How do you grip a protein surface that mixes oily side chains with charged and polar ones? That is the problem posed by this site on an ABM domain-containing protein from Vibrio, formed by helices, loops and part of a strand. Covering hydrophobic groups generally helps binding, but any polar group that loses its water needs a new partner.

The binder here is a nanobody. All structures and binding outcomes below are predictions, with no laboratory measurements behind them.

Target sequence: METVIETVQFRLTAGTTEQDAIAAAKQSQTFVKNLPGFLYRSLSHEATDDVWTDIIYWRSMDDAKQAGKQIKQAIEFQPLLSMIDCESFELKHHNLKMCSELEK

Starting nanobody: EVQLVESGGGLVQAGGSLRLFCAASGFTVGDVVMAWLRQAPGKRREWVALINPAGDTLYAKSVKDRFTISRDNAKNTVSLQMNSLKPEDTAIYFCAKRVLEDGKLYKSWGQGTQVTVSS

Backbone model:
Amino acid sequence: METVIETVQFRLTAGTTEQDAIAAAKQSQTFVKNLPGFLYRSLSHEATDDVWTDIIYWRSMDDAKQAGKQIKQAIEFQPLLSMIDCESFELKHHNLKMCSELEK
Amino acid sequence: EVQLVESGGGLVQAGGSLRLFCAASGFTVGDVVMAWLRQAPGKRREWVALINPAGDTLYAKSVKDRFTISRDNAKNTVSLQMNSLKPEDTAIYFCAKRVLEDGKLYKSWGQGTQVTVSS
Repeated sequence: METVIETVQFRLTAGTTEQDAIAAAKQSQTFVKNLPGFLYRSLSHEATDDVWTDIIYWRSMDDAKQAGKQIKQAIEFQPLLSMIDCESFELKHHNLKMCSELEK
Repeated sequence: EVQLVESGGGLVQAGGSLRLFCAASGFTVGDVVMAWLRQAPGKRREWVALINPAGDTLYAKSVKDRFTISRDNAKNTVSLQMNSLKPEDTAIYFCAKRVLEDGKLYKSWGQGTQVTVSS
């Protein structure tokens, strides 16, 4: 079974601040951290195109898909999802092919 | 075949009320997160309200305490009661299903229903 990388890219709705988005992402992490197969997550912002990227590592594709089913309905995730410009939203799954060694 | 058909829009004076209806087929509205979205002229589509299978609701700040989303599982419908309408609420309103697949956050299938609020 291969590790899966879930990538979500989006812009924020008008009037949403960066601080709002970070707080909502931290709230959603209280839910995500307990999902089966969760490994790692980062949220980043690219300033030129004003694009946010949420990257989540899952133990398997099955875990990623089951997590998506639960995330759709999770109250902890709704604040973040409501801040997303829905026309900008993109979600993809990648199979991990190479990963550097863990540090020390 | 999935279908969502919106209705109940119209022209109303500021301060007035309207109730929108969404008839769904091809899936059960009580099993998924259902939402209302809207798109004003020259603006991007924005989320307005949602209801989850447990009946929990969430509203955009701009409509909180004025709009109420509800669901009728027996009729497989979702509705949006809109009170104290403002000219800023003028938009085409769409009923949508929360997805998170095919690269989409929401999917809608209907043409929407026009709400026009005159001052």

Numbering runs sequentially along each chain and follows no antibody scheme. In the starting model, the binder's CDR3 loop sets Arg98, Leu100 and Leu105 against the target. CDR1 and CDR2 meet target Gln73 and Gln78, while framework Arg44 forms salt bridges with target Asp85 and Glu87. Each mutant is made from, and compared with, the best design so far, and only an improvement is carried forward.

## Lys104Arg

Does Lys104Arg in CDR3 cost us any binding?

Result: No cost; predicted binding holds. The lysine only grazes target Phe89, and arginine does the same. The swap preserves both the positive charge and the marginal contact, and the starting design stays.

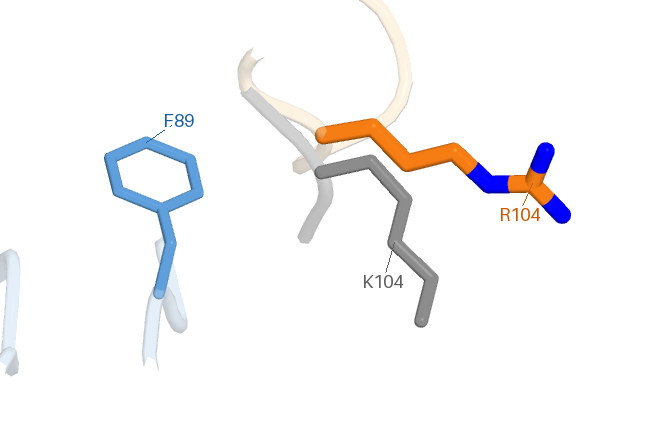
Lys104Arg near target Phe89, with the old side chain in gray, the new one in orange and target residues in blue. Dashes in these pictures mark polar contacts in a single prediction; only those that persist from model to model count as bonds in the text.

## Leu100Trp

Does Leu100Trp in CDR3 raise binding?

Result: It doesn't; it lowers predicted binding. Leucine nestles against target Ile71, Lys72 and Phe89, whereas the tryptophan mutant cannot be placed reliably. Its broad, rigid ring may be a poor fit for that space.

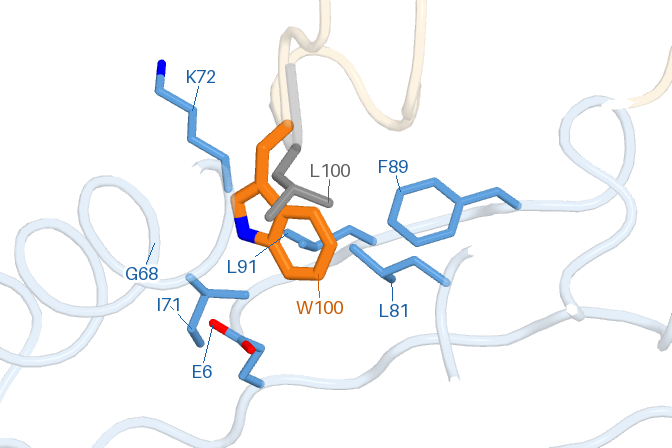
Leu100Trp among target residues including Ile71, Lys72 and Phe89.

## Gly103Ile

Would Gly103Ile in CDR3 make this binder worse or better?

Result: Worse, by prediction. Glycine lightly brushes target Phe89, Glu90 and Leu91. With isoleucine there is no dependable bound structure, so the contacts cannot tell us why.

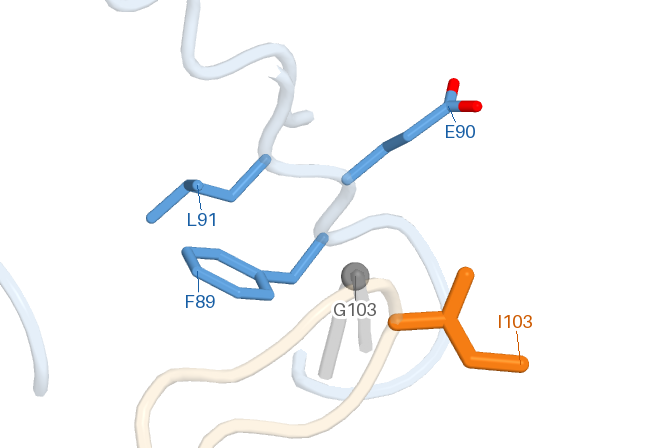
Gly103Ile beside target Phe89, Glu90 and Leu91.

## Leu105Tyr

Would the nanobody bind better or worse after Leu105Tyr in CDR3?

Result: Far worse, the prediction says. Leucine sits in a hydrophobic patch made of target Leu81, Ile84, Cys86 and Phe89, and the mutant's placement is uncertain. Tyrosine's longer, flatter, hydroxyl-tipped side chain probably matches the patch poorly.

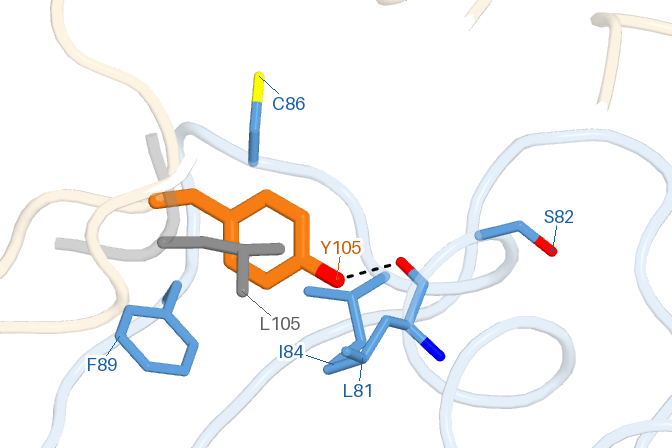
Leu105Tyr with target Leu81, Ser82, Ile84, Cys86 and Phe89.

## Gly30Arg

Do we give up any binding with Gly30Arg in CDR1?

Result: No, computed binding stays about level. Neither residue keeps a steady hold on the target. Elsewhere, binder Leu50 and Leu58 gain contacts with target Gln78 and Pro79 respectively, and binder Lys61 forms a salt bridge with target Asp20, without a clear benefit.

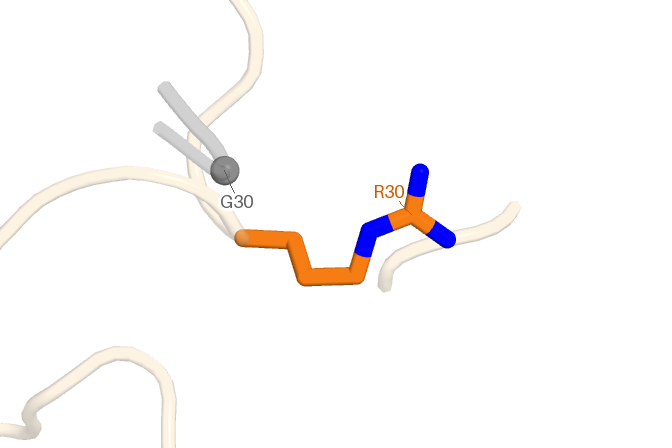
Gly30Arg, with no target residue close enough to draw.

## Gly103Trp

Does Gly103Trp strengthen binding?

Result: It doesn't; predicted binding is flat. Tryptophan skims target Phe89 and Glu90 much as glycine does. It loses the light touch on target Leu91, whose backbone now hydrogen-bonds to that of binder Asp102. That bond might offset a cost of replacing flexible glycine.

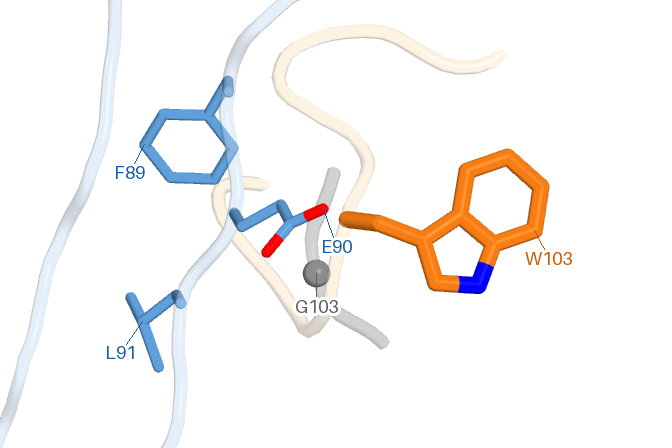
Gly103Trp beside target Phe89, Glu90 and Leu91.

## Gly103Leu

Hypothetically, would Gly103Leu make binding worse or better?

Result: Worse, as modelled. Glycine's faint contacts with target Phe89, Glu90 and Leu91 give way to an unresolved binding arrangement. Size alone is an unlikely explanation, since the larger tryptophan is tolerated.

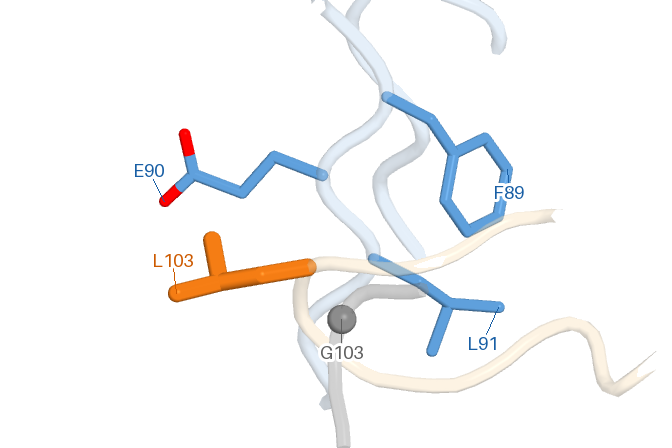
Gly103Leu beside target Phe89, Glu90 and Leu91.

## Val33Trp

Would the nanobody bind better or worse after Val33Trp in CDR1?

Result: Neither; binding is expected to be similar. Valine rests against target Gln73. Tryptophan extends that contact to target Ile75 and Gln78, and hydrogen-bonds to target Gln73 and the Lys72 backbone. However, binder Asp31 loses its backbone hydrogen bond to target Gln73, and binder Arg98 no longer lies against target Lys72. The gains and losses plausibly cancel.

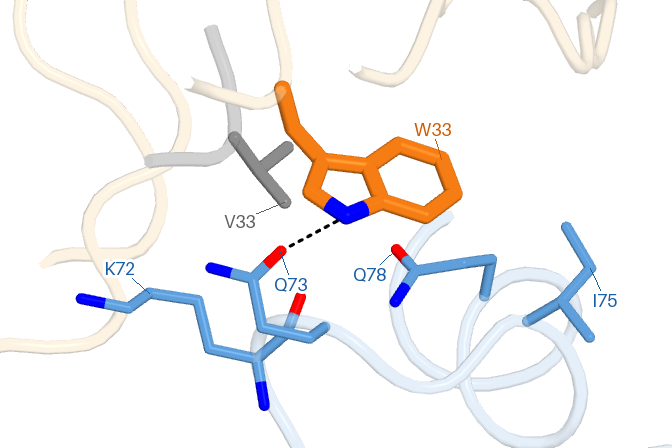
Val33Trp with target Lys72, Gln73, Ile75 and Gln78.

## Leu100Gln

Does Leu100Gln cost us anything?

Result: Yes, predicted binding drops. Leucine's fit against target Ile71, Lys72 and Phe89 has no trustworthy counterpart in the mutant. Glutamine is similar in size but polar, so together with the tryptophan result, this suggests that both shape and hydrophobicity matter here.

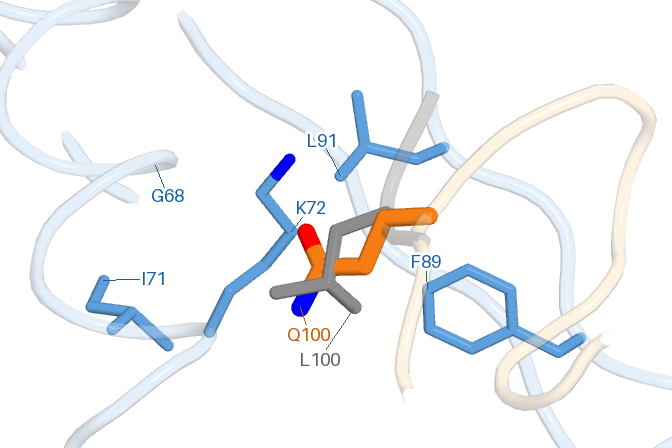
Leu100Gln among target Gly68, Ile71, Lys72, Phe89 and Leu91.

## Arg98Lys

Does Arg98Lys in CDR3 improve binding?

Result: It doesn't; computed binding falls sharply. Arginine lies against target Lys72 and Leu81 and hydrogen-bonds to target Gln78 and the Lys72 backbone. The lysine mutant has no well-defined bound position. Charge alone seems insufficient, perhaps because arginine's flat guanidinium group can bridge partners that lysine's compact amine cannot.

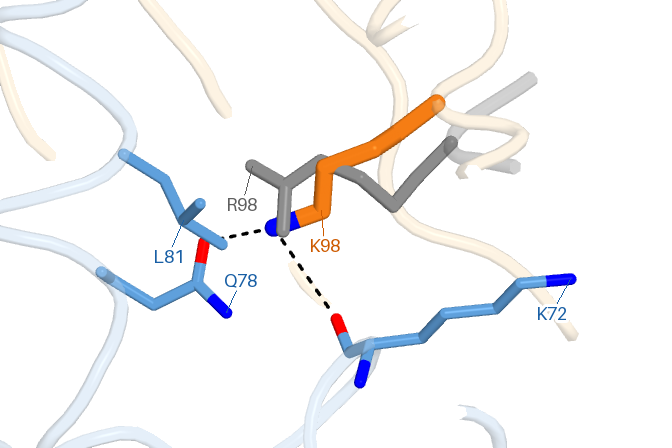
Arg98Lys with target Lys72, Gln78 and Leu81.

## Leu105Gly

Would Leu105Gly leave us with a worse binder or a better one?

Result: A much worse one, by prediction. Glycine removes the side chain that covers target Leu81, Ile84, Cys86 and Phe89, and no convincing complex emerges. Lost hydrophobic packing is the likely cause, possibly compounded by a floppier loop.

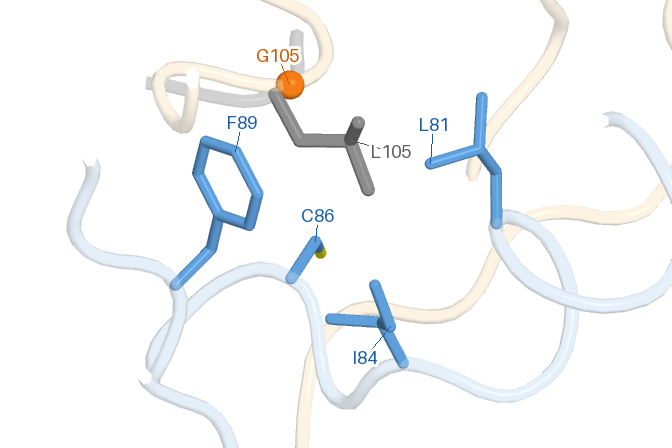
Leu105Gly laid onto the earlier design's pose, with target Leu81, Ile84, Cys86 and Phe89.

## Thr28Arg

Would binding be better or worse after Thr28Arg in CDR1?

Result: Neither; it is predicted to be similar. Threonine and arginine both lack a lasting target contact. Binder Leu50 picks up target Gln78 and binder Leu58 picks up target Pro79, but the starting nanobody remains the best design so far.

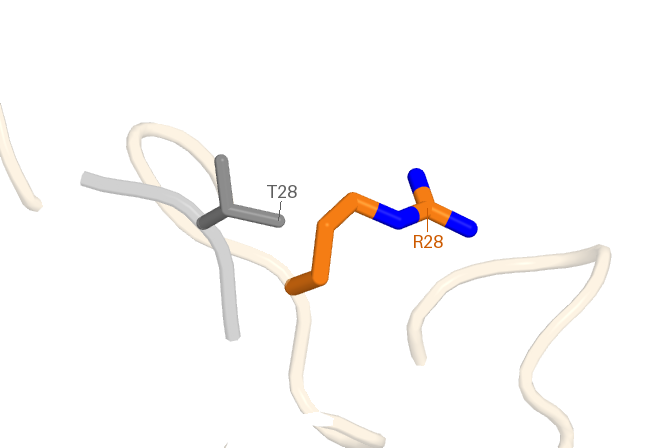
Thr28Arg, with no target residue near enough to show.

## Val99Asp

Does Val99Asp in CDR3 cost us any binding?

Result: No, it brings a large predicted gain and is carried forward. Both valine and aspartate only graze target Lys72. Next door, binder Arg98 gains a hydrogen bond to target Ser82, while binder Leu50 and Leu58 gain contacts with target Gln78 and Pro79.

Those leucine contacts also appear in neutral mutants, so they are unlikely to explain the gain alone. Aspartate may help position its arginine neighbour, or its negative charge may attract target Lys72. The contacts do not settle the matter.

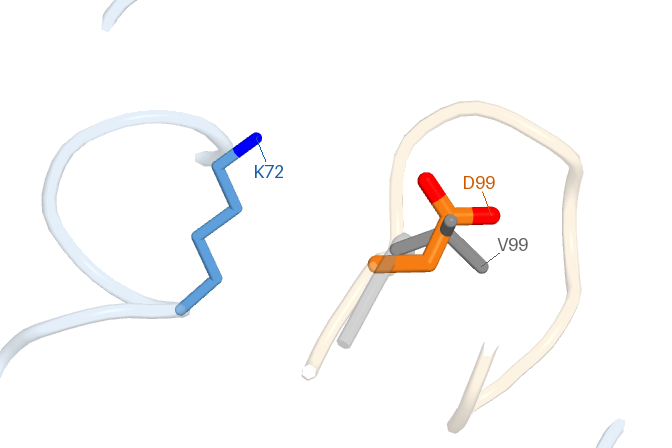
Val99Asp near target Lys72.

## Leu105Val

With Val99Asp in place, does Leu105Val raise binding?

Result: It doesn't; it lowers predicted binding greatly, and the bound geometry becomes uncertain. Valine is hydrophobic but shorter than leucine, and it branches closer to the backbone. It probably cannot reach across target Leu81, Ile84, Cys86 and Phe89 in the same way.

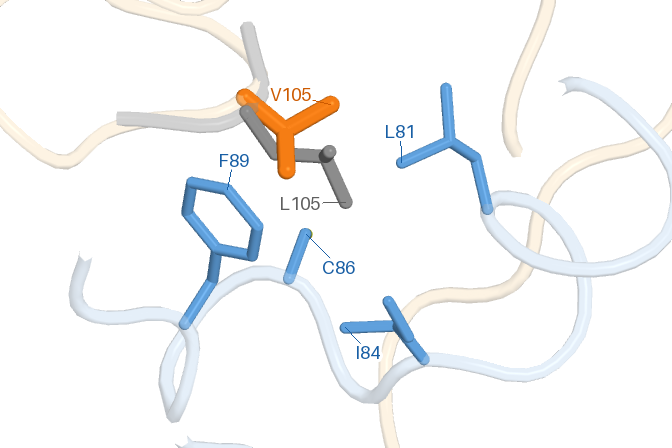
Leu105Val with target Leu81, Ile84, Cys86 and Phe89.

## Gly103Tyr

Would Gly103Tyr make this binder worse or better?

Result: Worse, as computed. Where glycine brushes target Phe89, Glu90 and Leu91, tyrosine presses against target Leu91 and His93 and hydrogen-bonds to the histidine. Binder Arg44 also gains packing with target Glu87. But binder Arg98 loses its bond to target Ser82, and binder Trp109 leaves target Cys86, so the new foothold may come at the expense of more useful contacts.

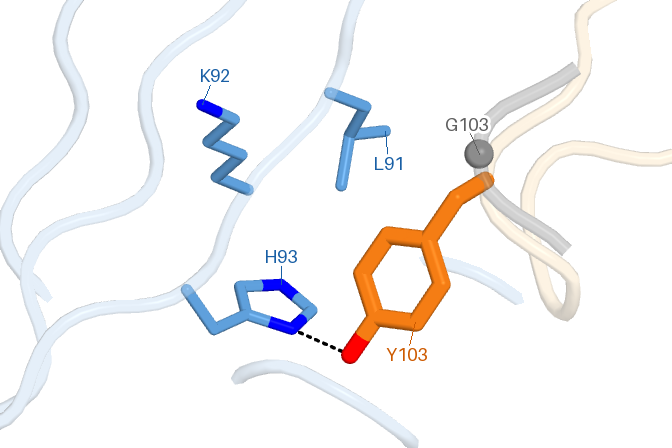
Gly103Tyr beside target Leu91, Lys92 and His93.

## Leu105Asp

Would the nanobody bind better or worse after Leu105Asp?

Result: Far worse, according to the prediction. The mutant yields no reliable complex. Aspartate would put a short, charged side chain where leucine meets target Leu81, Ile84, Cys86 and Phe89, likely sacrificing packing while paying to shed its water.

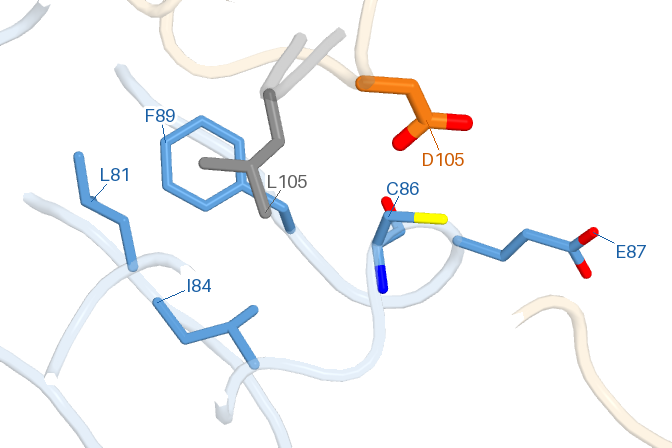
Leu105Asp laid onto the earlier design's pose, with target Leu81, Ile84, Cys86, Glu87 and Phe89.

## Leu58Tyr

Is there a binding cost to Leu58Tyr in CDR2?

Result: Yes, a large predicted one. Leucine contacts target Gln78 and Pro79, while tyrosine keeps only the glutamine. Binder Asp56, Arg98 and Trp109 also lose their respective contacts with target Ile75, Ser82 and Cys86. In exchange, binder Arg45 gains packing and a backbone hydrogen bond with target Glu87, and binder Pro53 meets target Gln73. Such scattered changes suggest that the ring shifts how the nanobody sits.

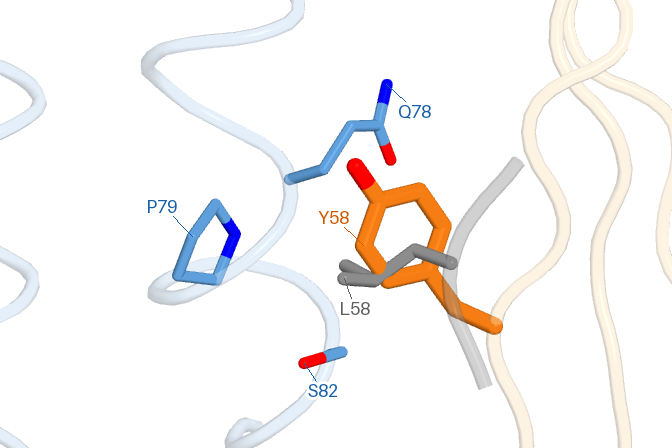
Leu58Tyr with target Gln78, Pro79 and Ser82.

## Tyr106Phe

Does Tyr106Phe in CDR3 increase binding?

Result: It doesn't; modelled binding falls steeply. Either ring rests against target Cys86, but binder Arg98 loses its bond to target Ser82, and binder Trp109 parts from target Cys86. Binder Asn52 gains a hydrogen bond to the backbone of target Gln73, and binder Pro53 settles against the same residue. The missing hydroxyl may help organize the interface, though its role is not evident from the direct contacts.

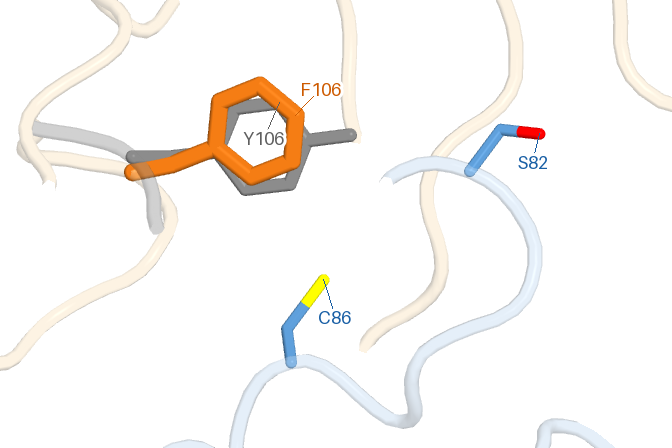
Tyr106Phe near target Ser82 and Cys86.

## Asp31Asn

Would Asp31Asn in CDR1 make binding worse or better?

Result: Better, by prediction, and the mutation is kept. Both residues make a backbone hydrogen bond to target Gln73, so the contacts do not explain the gain. Removing a charge while preserving shape might make this position cheaper to bring near the target.

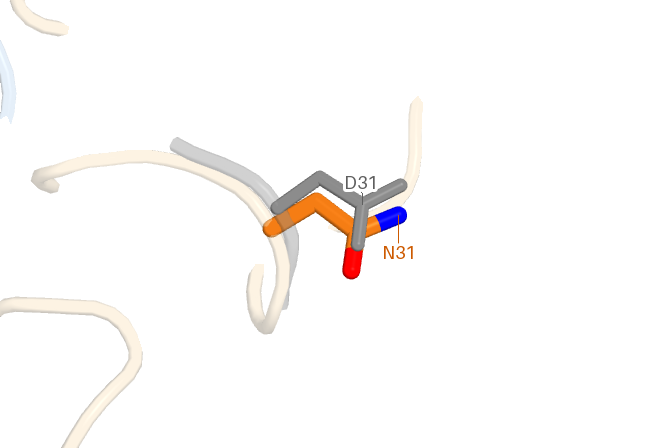
Asp31Asn, with no target residue close enough to be drawn.

## What this target wants

The best design overall is Val99Asp + Asp31Asn. It is predicted to bind far better than the starting nanobody, with moderate confidence in the modelled interface.

Final nanobody: EVQLVESGGGLVQAGGSLRLFCAASGFTVGNVVMAWLRQAPGKRREWVALINPAGDTLYAKSVKDRFTISRDNAKNTVSLQMNSLKPEDTAIYFCAKRDLEDGKLYKSWGQGTQVTVSS

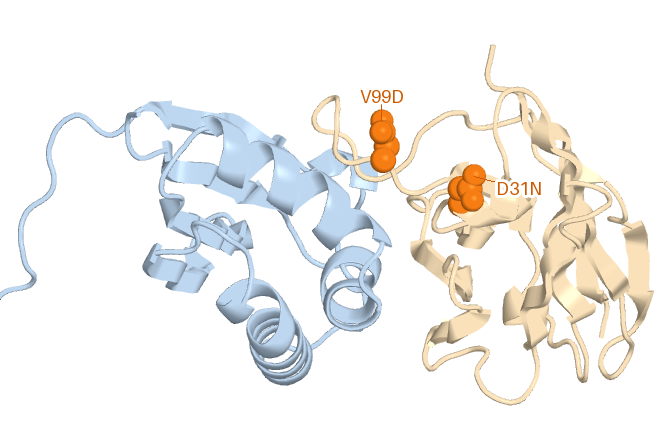
The whole final complex, with the target in pale blue, the binder in pale orange and the Val99Asp + Asp31Asn side chains as orange spheres.

The predictions favor an interface built around CDR3. Binder Leu105 covers target Leu81, Ile84, Cys86 and Phe89, while binder Leu100 meets target Lys72 and Phe89. Leucine beats every alternative tried at both positions. Binder position 98 favors arginine, which in the final model hydrogen-bonds to target Gln78 and Ser82.

Around that core, the predictions favor binder Leu58 against target Gln78 and Pro79, and binder Tyr106, hydroxyl included, against target Cys86. Binder Arg44, Lys61 and Glu101 add salt bridges, though no mutant tests them directly. The predicted gains come from charge changes at lightly engaged binder positions: aspartate at 99 and neutral asparagine at 31.

The predictions argue against resizing the core leucines or making them polar, and against trading binder Arg98 for lysine. Glycine remains a sound choice at binder position 103, where only tryptophan breaks even among the replacements tried. Arginine at binder positions 28, 30 or 104 adds no clear benefit, nor does tryptophan at 33. Be wary of new contacts that displace existing ones: predicted binding falls whenever a mutant's model shows binder Arg98 and Trp109 letting go of target Ser82 and Cys86, whatever it gains elsewhere.